Scientist: The target is shikimate kinase, with this sequence: MPNLVLTGFMGTGKTTVGKRVARELGMKFVDTDKEIEKITGLTVSEIFSGYGEVRFRSEELAAVRRLAQGDNQVIATGGGVVLNRENMTLLRANGVVVCLMATPEVIYERVRRKRNRPLLATADPEATINKLLQERDSYYRAADGVVDTSGKSPEKVRDEIIAIFKSRLGN

The starting design is a 76-residue minibinder: DEELIERLENQIDDVREDMNDAIEIGAFLLSEIRKAGSENEEQELRDLRAEIKKVARPLDKEFYALKRRLKAARAQ

This is the structural model for those sequences.
């Protein structure tokens, strides 16, 4: 089985849905940010604060390269993975890419509810999310398939992802 | 206790995702600060980035606390 790669911005449910998909397909669930942590012995936070974004993107590429060599995996990707074409070339070589999308309103509600924390005290967090999504939209939409998660149960999203994955195996 | 271990692993994965999401927003805001067309816009973006950092600090503490609990649970 090739890999199934999940991309998408925060709050689209990549981890929760990815684990459900992996269980249904009998595939291993892996995560690029967790792989970075394993390779470096540092958290993403520690890399950014101690070394900066350039170093983090280099470690992210190394993690992608390692995971992409495997098969039979559901790979959840960090939100910035799509920005580097080399990441996506590696992941597509033996993988089907499915992007999870949601409206800025839905993303904000999911993030707020999940952690019950104020994200922003002095600004409009929906506007911030919307601006970030606009900057990244073309990168996300360059997937093999797109699933809009807005207003759908995790089970419905899982089934749509699996349908896309299986349709690409036939090709 | 297998149930405890699995619960802690899922909690760690959830906190990791939230930490890393906050970091991605912060990196985006830093890029927007560099593009700012006025001092007022720059300051608003810097204030927003500072608020994101305040959200991230408790997540760091929670992450390491959960990692310690997981280590203890596996040692039983």
């Amino acid at each position: 089985m090739p890999n199934l790669v999940l991309t998408g911005f925060m709050g689209t449910g990549k981890t929760t849905v990815g684990k459900r998909v992996a269980r249904e397909l009998g595939m291993k669930f892996v995560d690029t940010d967790k792989e970075i942590e394993k390779i470096t012995g540092l958290t993403v936070s520690e890399i950014f604060s101690g070394y900066g974004e350039v170093r983090f993107r280099s470690e992210e590429l190394a993690a992608v390269r390692r995971l992409a060599q495997g098969d039979n995996q559901v790979i959840a990707t960090g939100g910035g993975v799509v920005l580097n074409r080399e990441n996506m070339t590696l992941l597509r070589a033996n993988g089907v890419v499915v992007c999870l999308m949601a409206t800025p309103e839905v993303i904000y509600e999911r993030v707020r509810r999940k952690r019950n924390r104020p994200l922003l005290a002095t600004a409009d967090p929906e506007a911030t999310i919307n601006k970030l999504l606009q900057e990244r939209d073309s990168y996300y939409r360059a997937a093999d398939g797109v699933v809009d998660t807005s207003g759908k149960s995790p089970e419905k999203v899982r089934d749509e992802i699996i349908a896309i994955f299986k349709s690409r195996l036939g090709n | 206790d297998e149930e405890l271990i699995e619960r802690l692993e899922n909690q760690i994965d959830d906190v990791r995702e939230d930490m890393n999401d906050a970091i991605e927003i912060g990196a985006f805001l830093l890029s927007e600060i560099r593009k700012a067309g006025s001092e007022n816009e720059e300051q608003e973006l810097r204030d927003l980035r500072a608020e994101i950092k305040k959200v991230a600090r408790p997540l760091d503490k929670e992450f390491y606390a959960l990692k310690r609990r997981l280590k203890a649970a596996r040692a039983q």

Where do the two meet?

Colleague: The binder's first helix runs past target K19, D33, M10 and F48 toward K131, with binder E24 pairing with target R57 and R136. The second helix adds contacts at target T43, E46 and L119. Every structure and binding change here is a computational prediction rather than an observation.

Scientist: What happens to predicted binding when the binder carries M19Q?

Colleague: It probably improves, making this the best design so far. On the first helix, methionine only grazes target S45, whereas glutamine settles against it. Binder N20 also gains a hydrogen bond to the target's G79 backbone, so the benefit may be partly indirect.

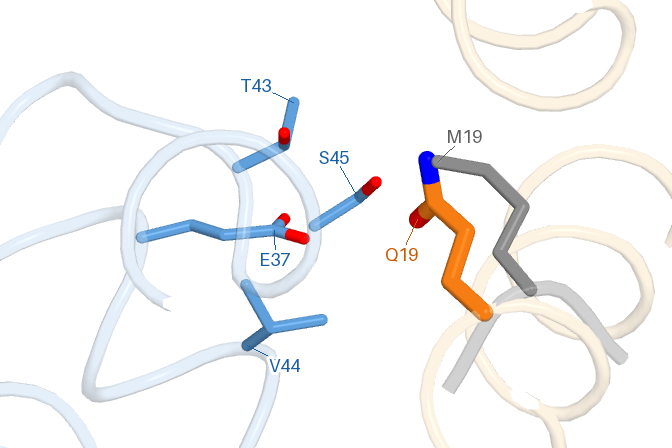
M19Q near target T43, V44 and S45, with the old side chain gray, the new one orange and target residues blue. Only one of the repeated predictions is pictured each time, with dashes for its possible hydrogen bonds; the text counts only contacts that most of the models share.

Scientist: True or false: I23V/V55W is predicted to bind less tightly than the best design so far.

Colleague: False; it is predicted to bind more tightly, and both mutations are kept. The smaller V23 still reaches the target's hydrophobic patch of V44, F48 and F56. On the second helix, position 55 trades target P118 for R117 and L119. Tryptophan may bury more surface, but either mutation could be responsible.

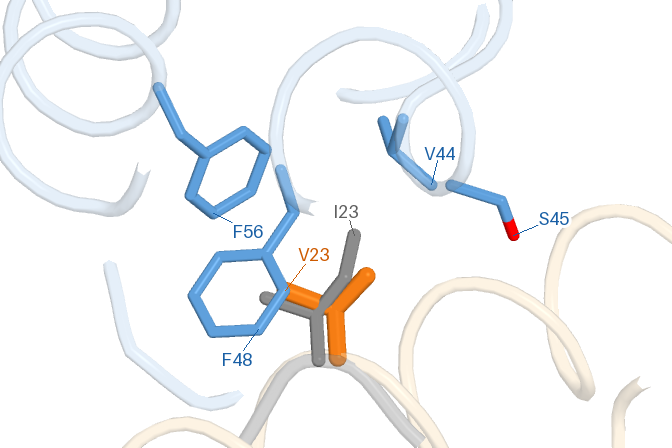
I23V beside target V44, F48 and F56.

Scientist: Would D1N be expected to mature affinity?

Colleague: No, predicted affinity stays flat, so D1 remains. Neither residue makes a lasting target contact from the binder's N-terminus.

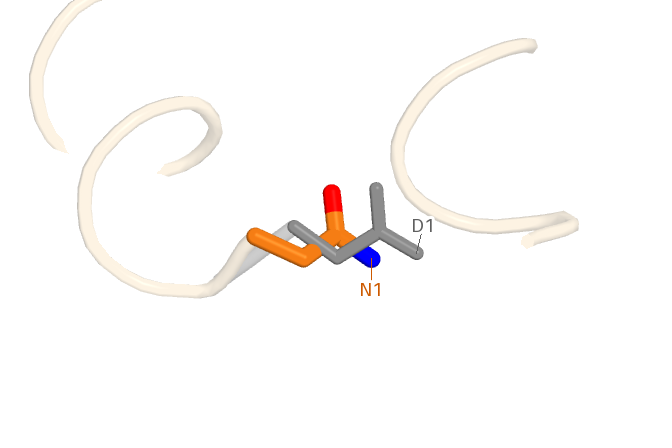
D1N, with no target residue close enough to draw.

Scientist: How does E32Y compare with the best design so far in modelled affinity?

Colleague: It is predicted to fall far short. Binder E32, on the first helix, forms a salt bridge with target K131. Tyrosine gives that up for a hydrogen bond to target E135. The charge pair seems worth more, even with two acids close together.

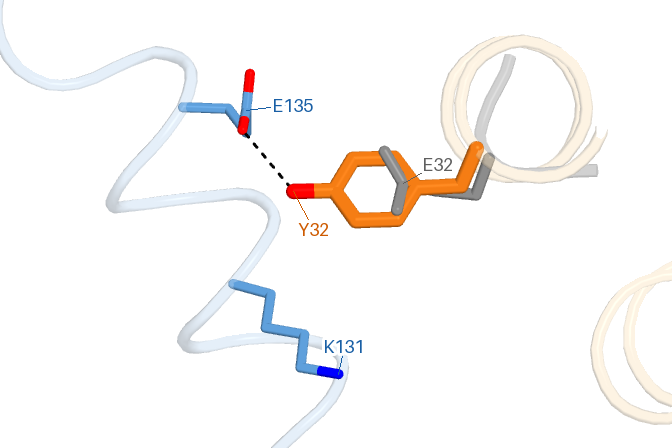
E32Y beside target K131 and E135.

Scientist: If D18W were built, would it be expected to beat the best design so far?

Colleague: Probably not; it ranks far lower. Binder D18, midway along the first helix, pairs with target K114 and R115. Tryptophan only rests against K114, the binder shifts, and its E17 loses a salt bridge to that lysine too. Lost charge and added bulk may both hurt.

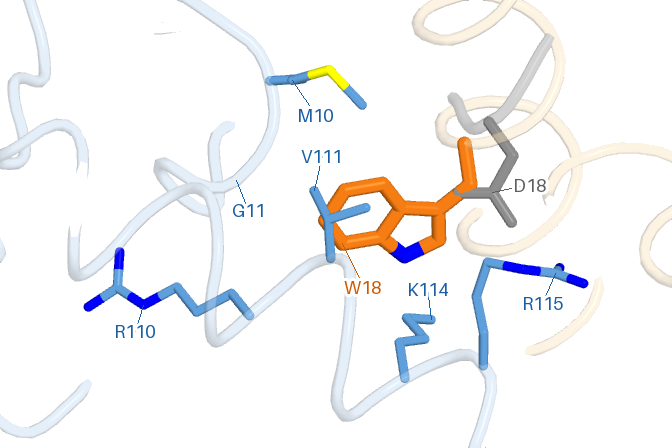
D18W near target M10, K114 and R115.

Scientist: Is Q19M/E41M/D60N a stronger binder in the predictions?

Colleague: Yes, it is computed to be stronger, and all three carry forward. On the second helix, N60 keeps aspartate's hydrogen bond to target T43 while removing a negative charge beside target E46, plausibly easing repulsion. The restored M19 touches target T43 and S45, while M41 has no stable contact. Since the mutations come together, this doesn't show that methionine beats glutamine at 19.

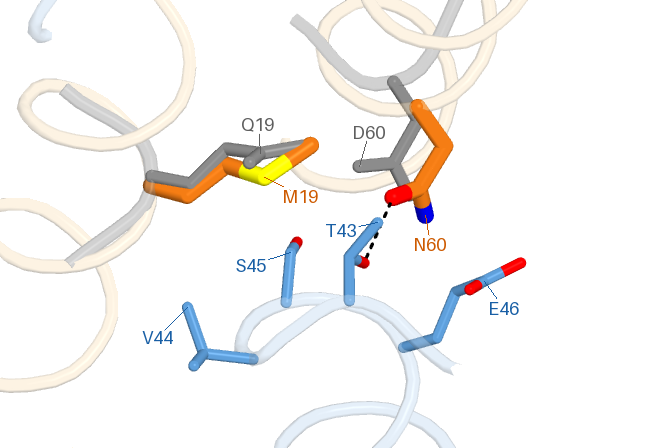
D60N and Q19M near target T43, S45 and E46.

Scientist: What does R16K/Y64H do to predicted binding?

Colleague: Binding probably deteriorates. Lysine keeps the salt bridge to target E37 but loses arginine's packing across D33, K34 and E37. On the second helix, histidine keeps the hydrogen bond to target E46 but loses tyrosine's packing there and at T43. The larger side chains apparently offer more than their polar tips.

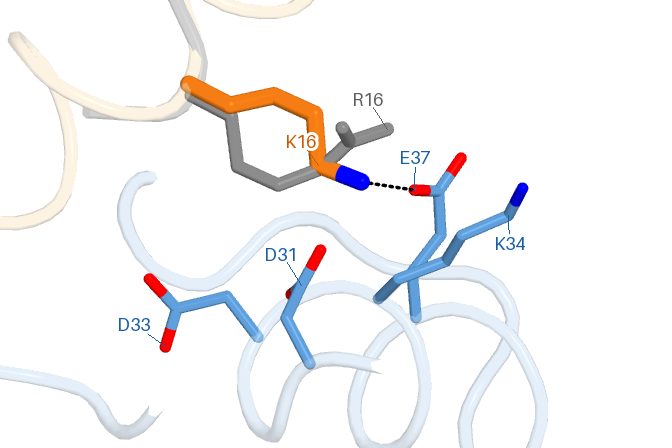
R16K beside target D33, K34 and E37.

Scientist: True or false: N20S/D21M weakens predicted binding.

Colleague: False; modelled binding is roughly equal, and neither is kept. Serine retains the hydrogen bond to target D33 but loses the one to the G79 backbone. Methionine exchanges a salt bridge with target K114 for hydrophobic contact with F9 and V111. Gains and losses may cancel.

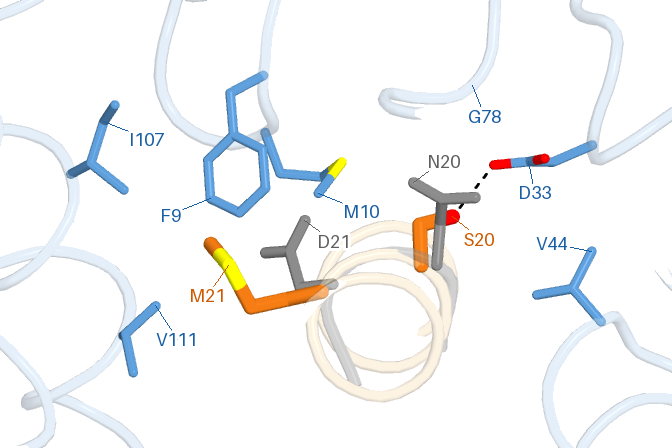
N20S and D21M near target F9, M10, D33 and V111.

Scientist: Would V23A/E24N/A27L count as affinity-maturing in the model?

Colleague: No, it sharply erodes predicted affinity. Alanine loses target V44, and asparagine replaces the salt bridges to target R57 and R136 with hydrogen bonds. Leucine extends from target F48 to E53 and F56. The missing charge is a likely cause, though it isn't isolated here.

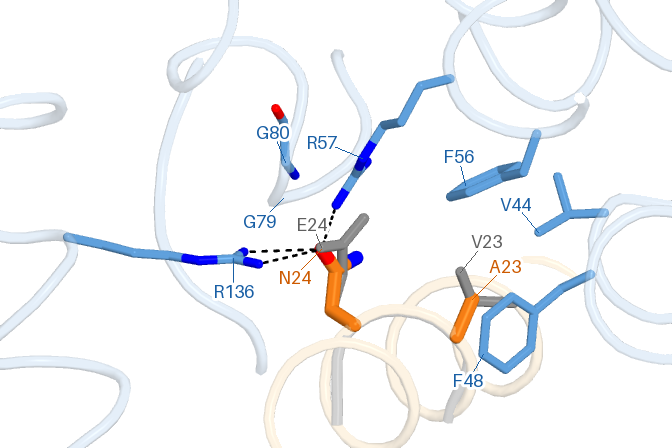
E24N and V23A near target V44, F48, R57 and R136.

Scientist: How does D1N/E17A/F28H compare in predicted affinity?

Colleague: It is computed to match the best design so far closely, and isn't adopted. Alanine drops a salt bridge to target K114, perhaps tolerable because binder D18 and D21 also pair with that lysine. On the first helix, H28 keeps target K131 and L132 but loses T128 and E135. Position 1 still has no regular partner.

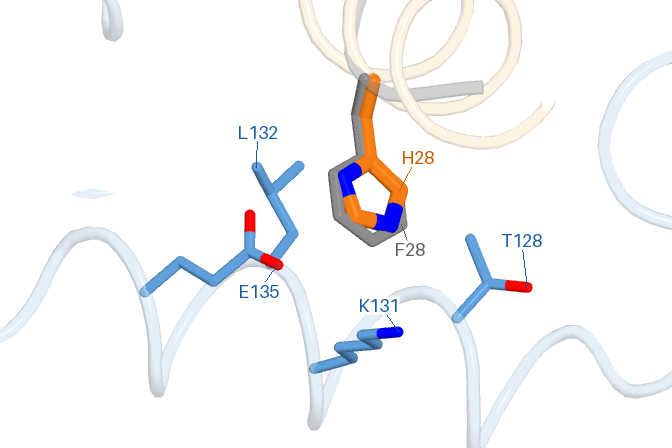
F28H beside target T128, K131, L132 and E135.

Scientist: Assuming E24R were built, should we expect it to bind better?

Colleague: Probably not; it is predicted to fall far short. Glutamate pairs with target R57 and R136 and hydrogen-bonds to the G80 backbone. Arginine pairs with target D33 and E60 instead, while binder N20 loses its packing against target D33 and G78. The new salt bridges appear to be poor substitutes for that network.

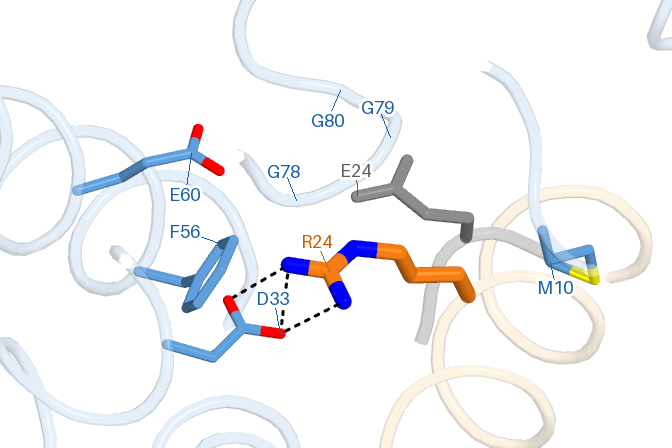
E24R near target D33, E60, G78 and G80.

Scientist: Is V23Y/G26D/A56N predicted to be a stronger binder?

Colleague: No, it is modelled as much weaker. Tyrosine hydrogen-bonds to target S45 and keeps F48, but leaves V44 and F56, suggesting it is too large for the patch. Neither binder D26 nor N56 finds a steady partner. Any of the three could contribute.

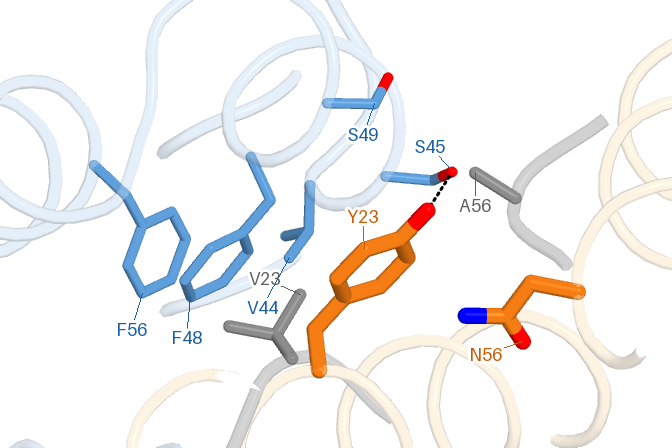
V23Y and A56N near target S45, F48, S49 and F56.

Scientist: What happens to predicted binding with F28H alone?

Colleague: It probably stays level, so F28 remains. Histidine lies against target K131 and L132 and hydrogen-bonds to E135, perhaps offsetting the lost contact with T128. Either ring seems acceptable.

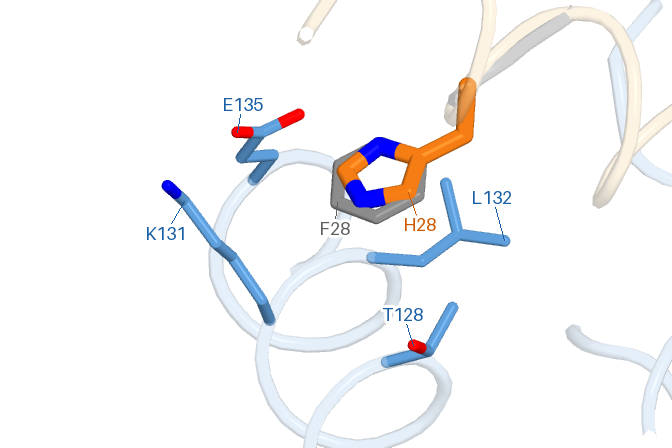
F28H with target T128, K131, L132 and E135.

Scientist: True or false: N20R/A27V is expected to bind less tightly.

Colleague: False; predicted binding is about equal, and the pair is set aside. Arginine forms salt bridges with target D33 and E60, but sits near the positive R57 and loses the G79 hydrogen bond, possibly an even trade. Valine keeps target F48 and adds E53.

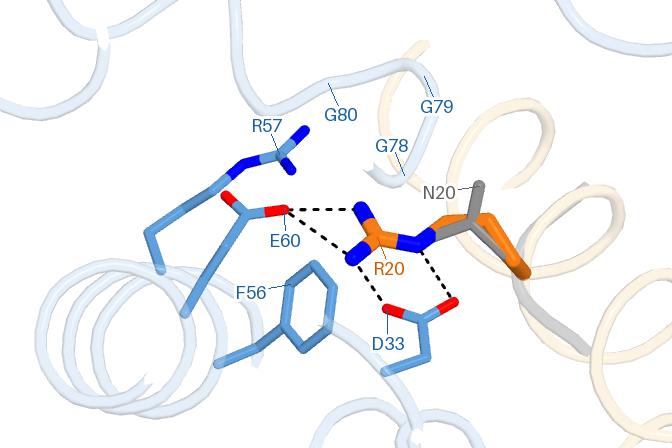
N20R near target D33, R57 and E60.

Scientist: Would R16N/E17T/V23L be predicted to mature affinity?

Colleague: No, computed affinity erodes. The shorter N16 and T17 hardly reach the target, losing salt bridges to its E37 and K114. Leucine touches the same three hydrophobic residues as valine, so the contacts point toward the first two mutations, without proving it.

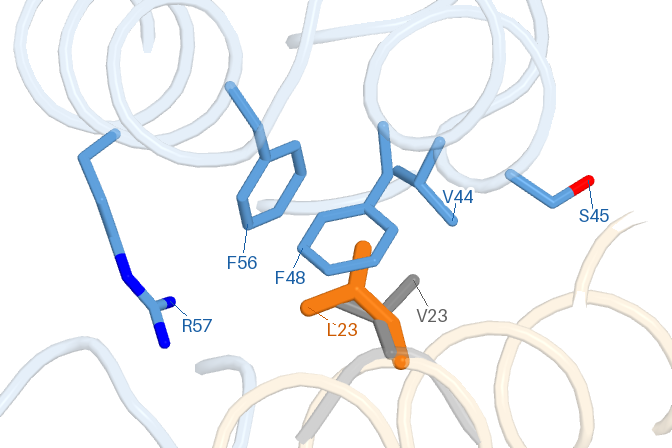
V23L beside target V44, F48 and F56.

Scientist: Where does V23Q/A27F stand in modelled affinity?

Colleague: It is predicted to fall short of the best design so far. Glutamine brings a polar group to the hydrophobic patch and loses target V44. Phenylalanine reaches target E53, F56 and R57, while binder E24 loses its hydrogen bond to target G80. The ring may be crowding that glutamate.

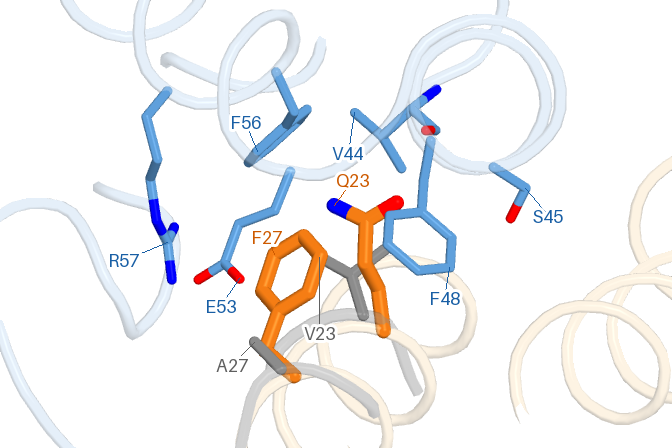
V23Q and A27F near target V44, F48, F56 and R57.

Scientist: If R34K were built, would it be expected to come out ahead?

Colleague: Probably not; the predictions are even, so R34 stays. Late in the first helix, arginine only brushes target E53, and lysine makes no persistent contact, so little seems to be at stake.

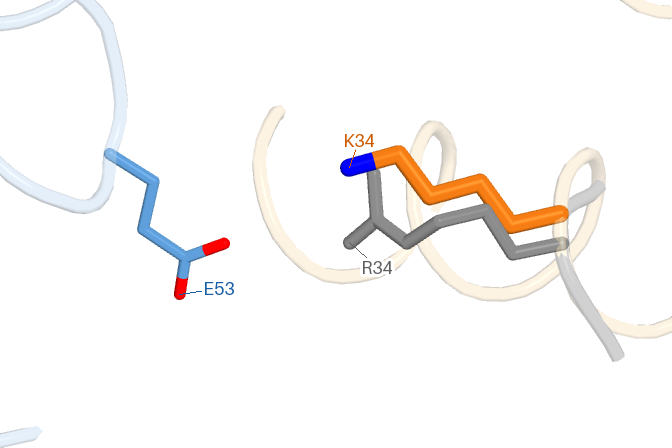
R34K near target E53.

Scientist: Which design is best overall?

Colleague: The one carrying I23V/E41M/V55W/D60N, with methionine back at 19. It ranks far above the start in predicted binding, and its interface is modelled with confidence. Its sequence is: DEELIERLENQIDDVREDMNDAVEIGAFLLSEIRKAGSENMEQELRDLRAEIKKWARPLNKEFYALKRRLKAARAQ

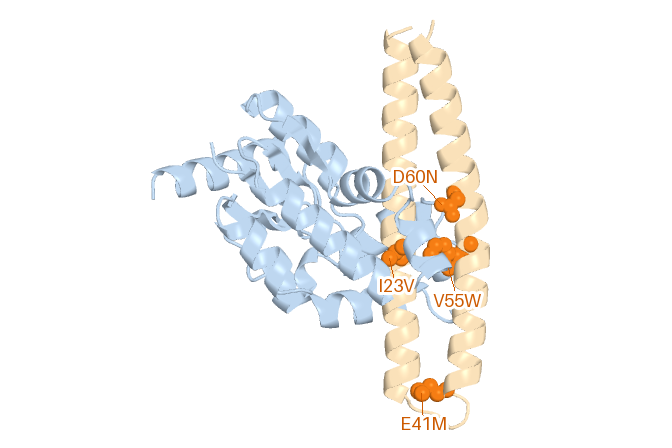
The final complex, with the target pale blue, the binder pale orange and side chains that differ from the start as orange spheres.

Scientist: What does this target want from a binder?

Colleague: The predictions favor acids on the first helix facing the target's basic residues: binder E24 against target R57 and R136, D18 against K114, and E32 against K131. Arginine at 24, tryptophan at 18 and tyrosine at 32 each carry a large predicted cost on their own.

They also favor a compact hydrophobic residue at binder position 23, with valine covering target V44, F48 and F56, and a small one at 27. Binder R16 and Y64 combine packing with polar bonds to target E37 and E46. A neutral N60 beside target E46 and a large W55, which ends up against target P118, both belong to improved variants. These preferences are less certain because they come from combined mutations.

Binder positions 1, 17, 20, 21, 28 and 34 tolerate some substitution. The predictions argue against removing the key acids, shortening 16 and 64 together, or putting bulky groups at 23 and 27, even when the replacement makes new contacts.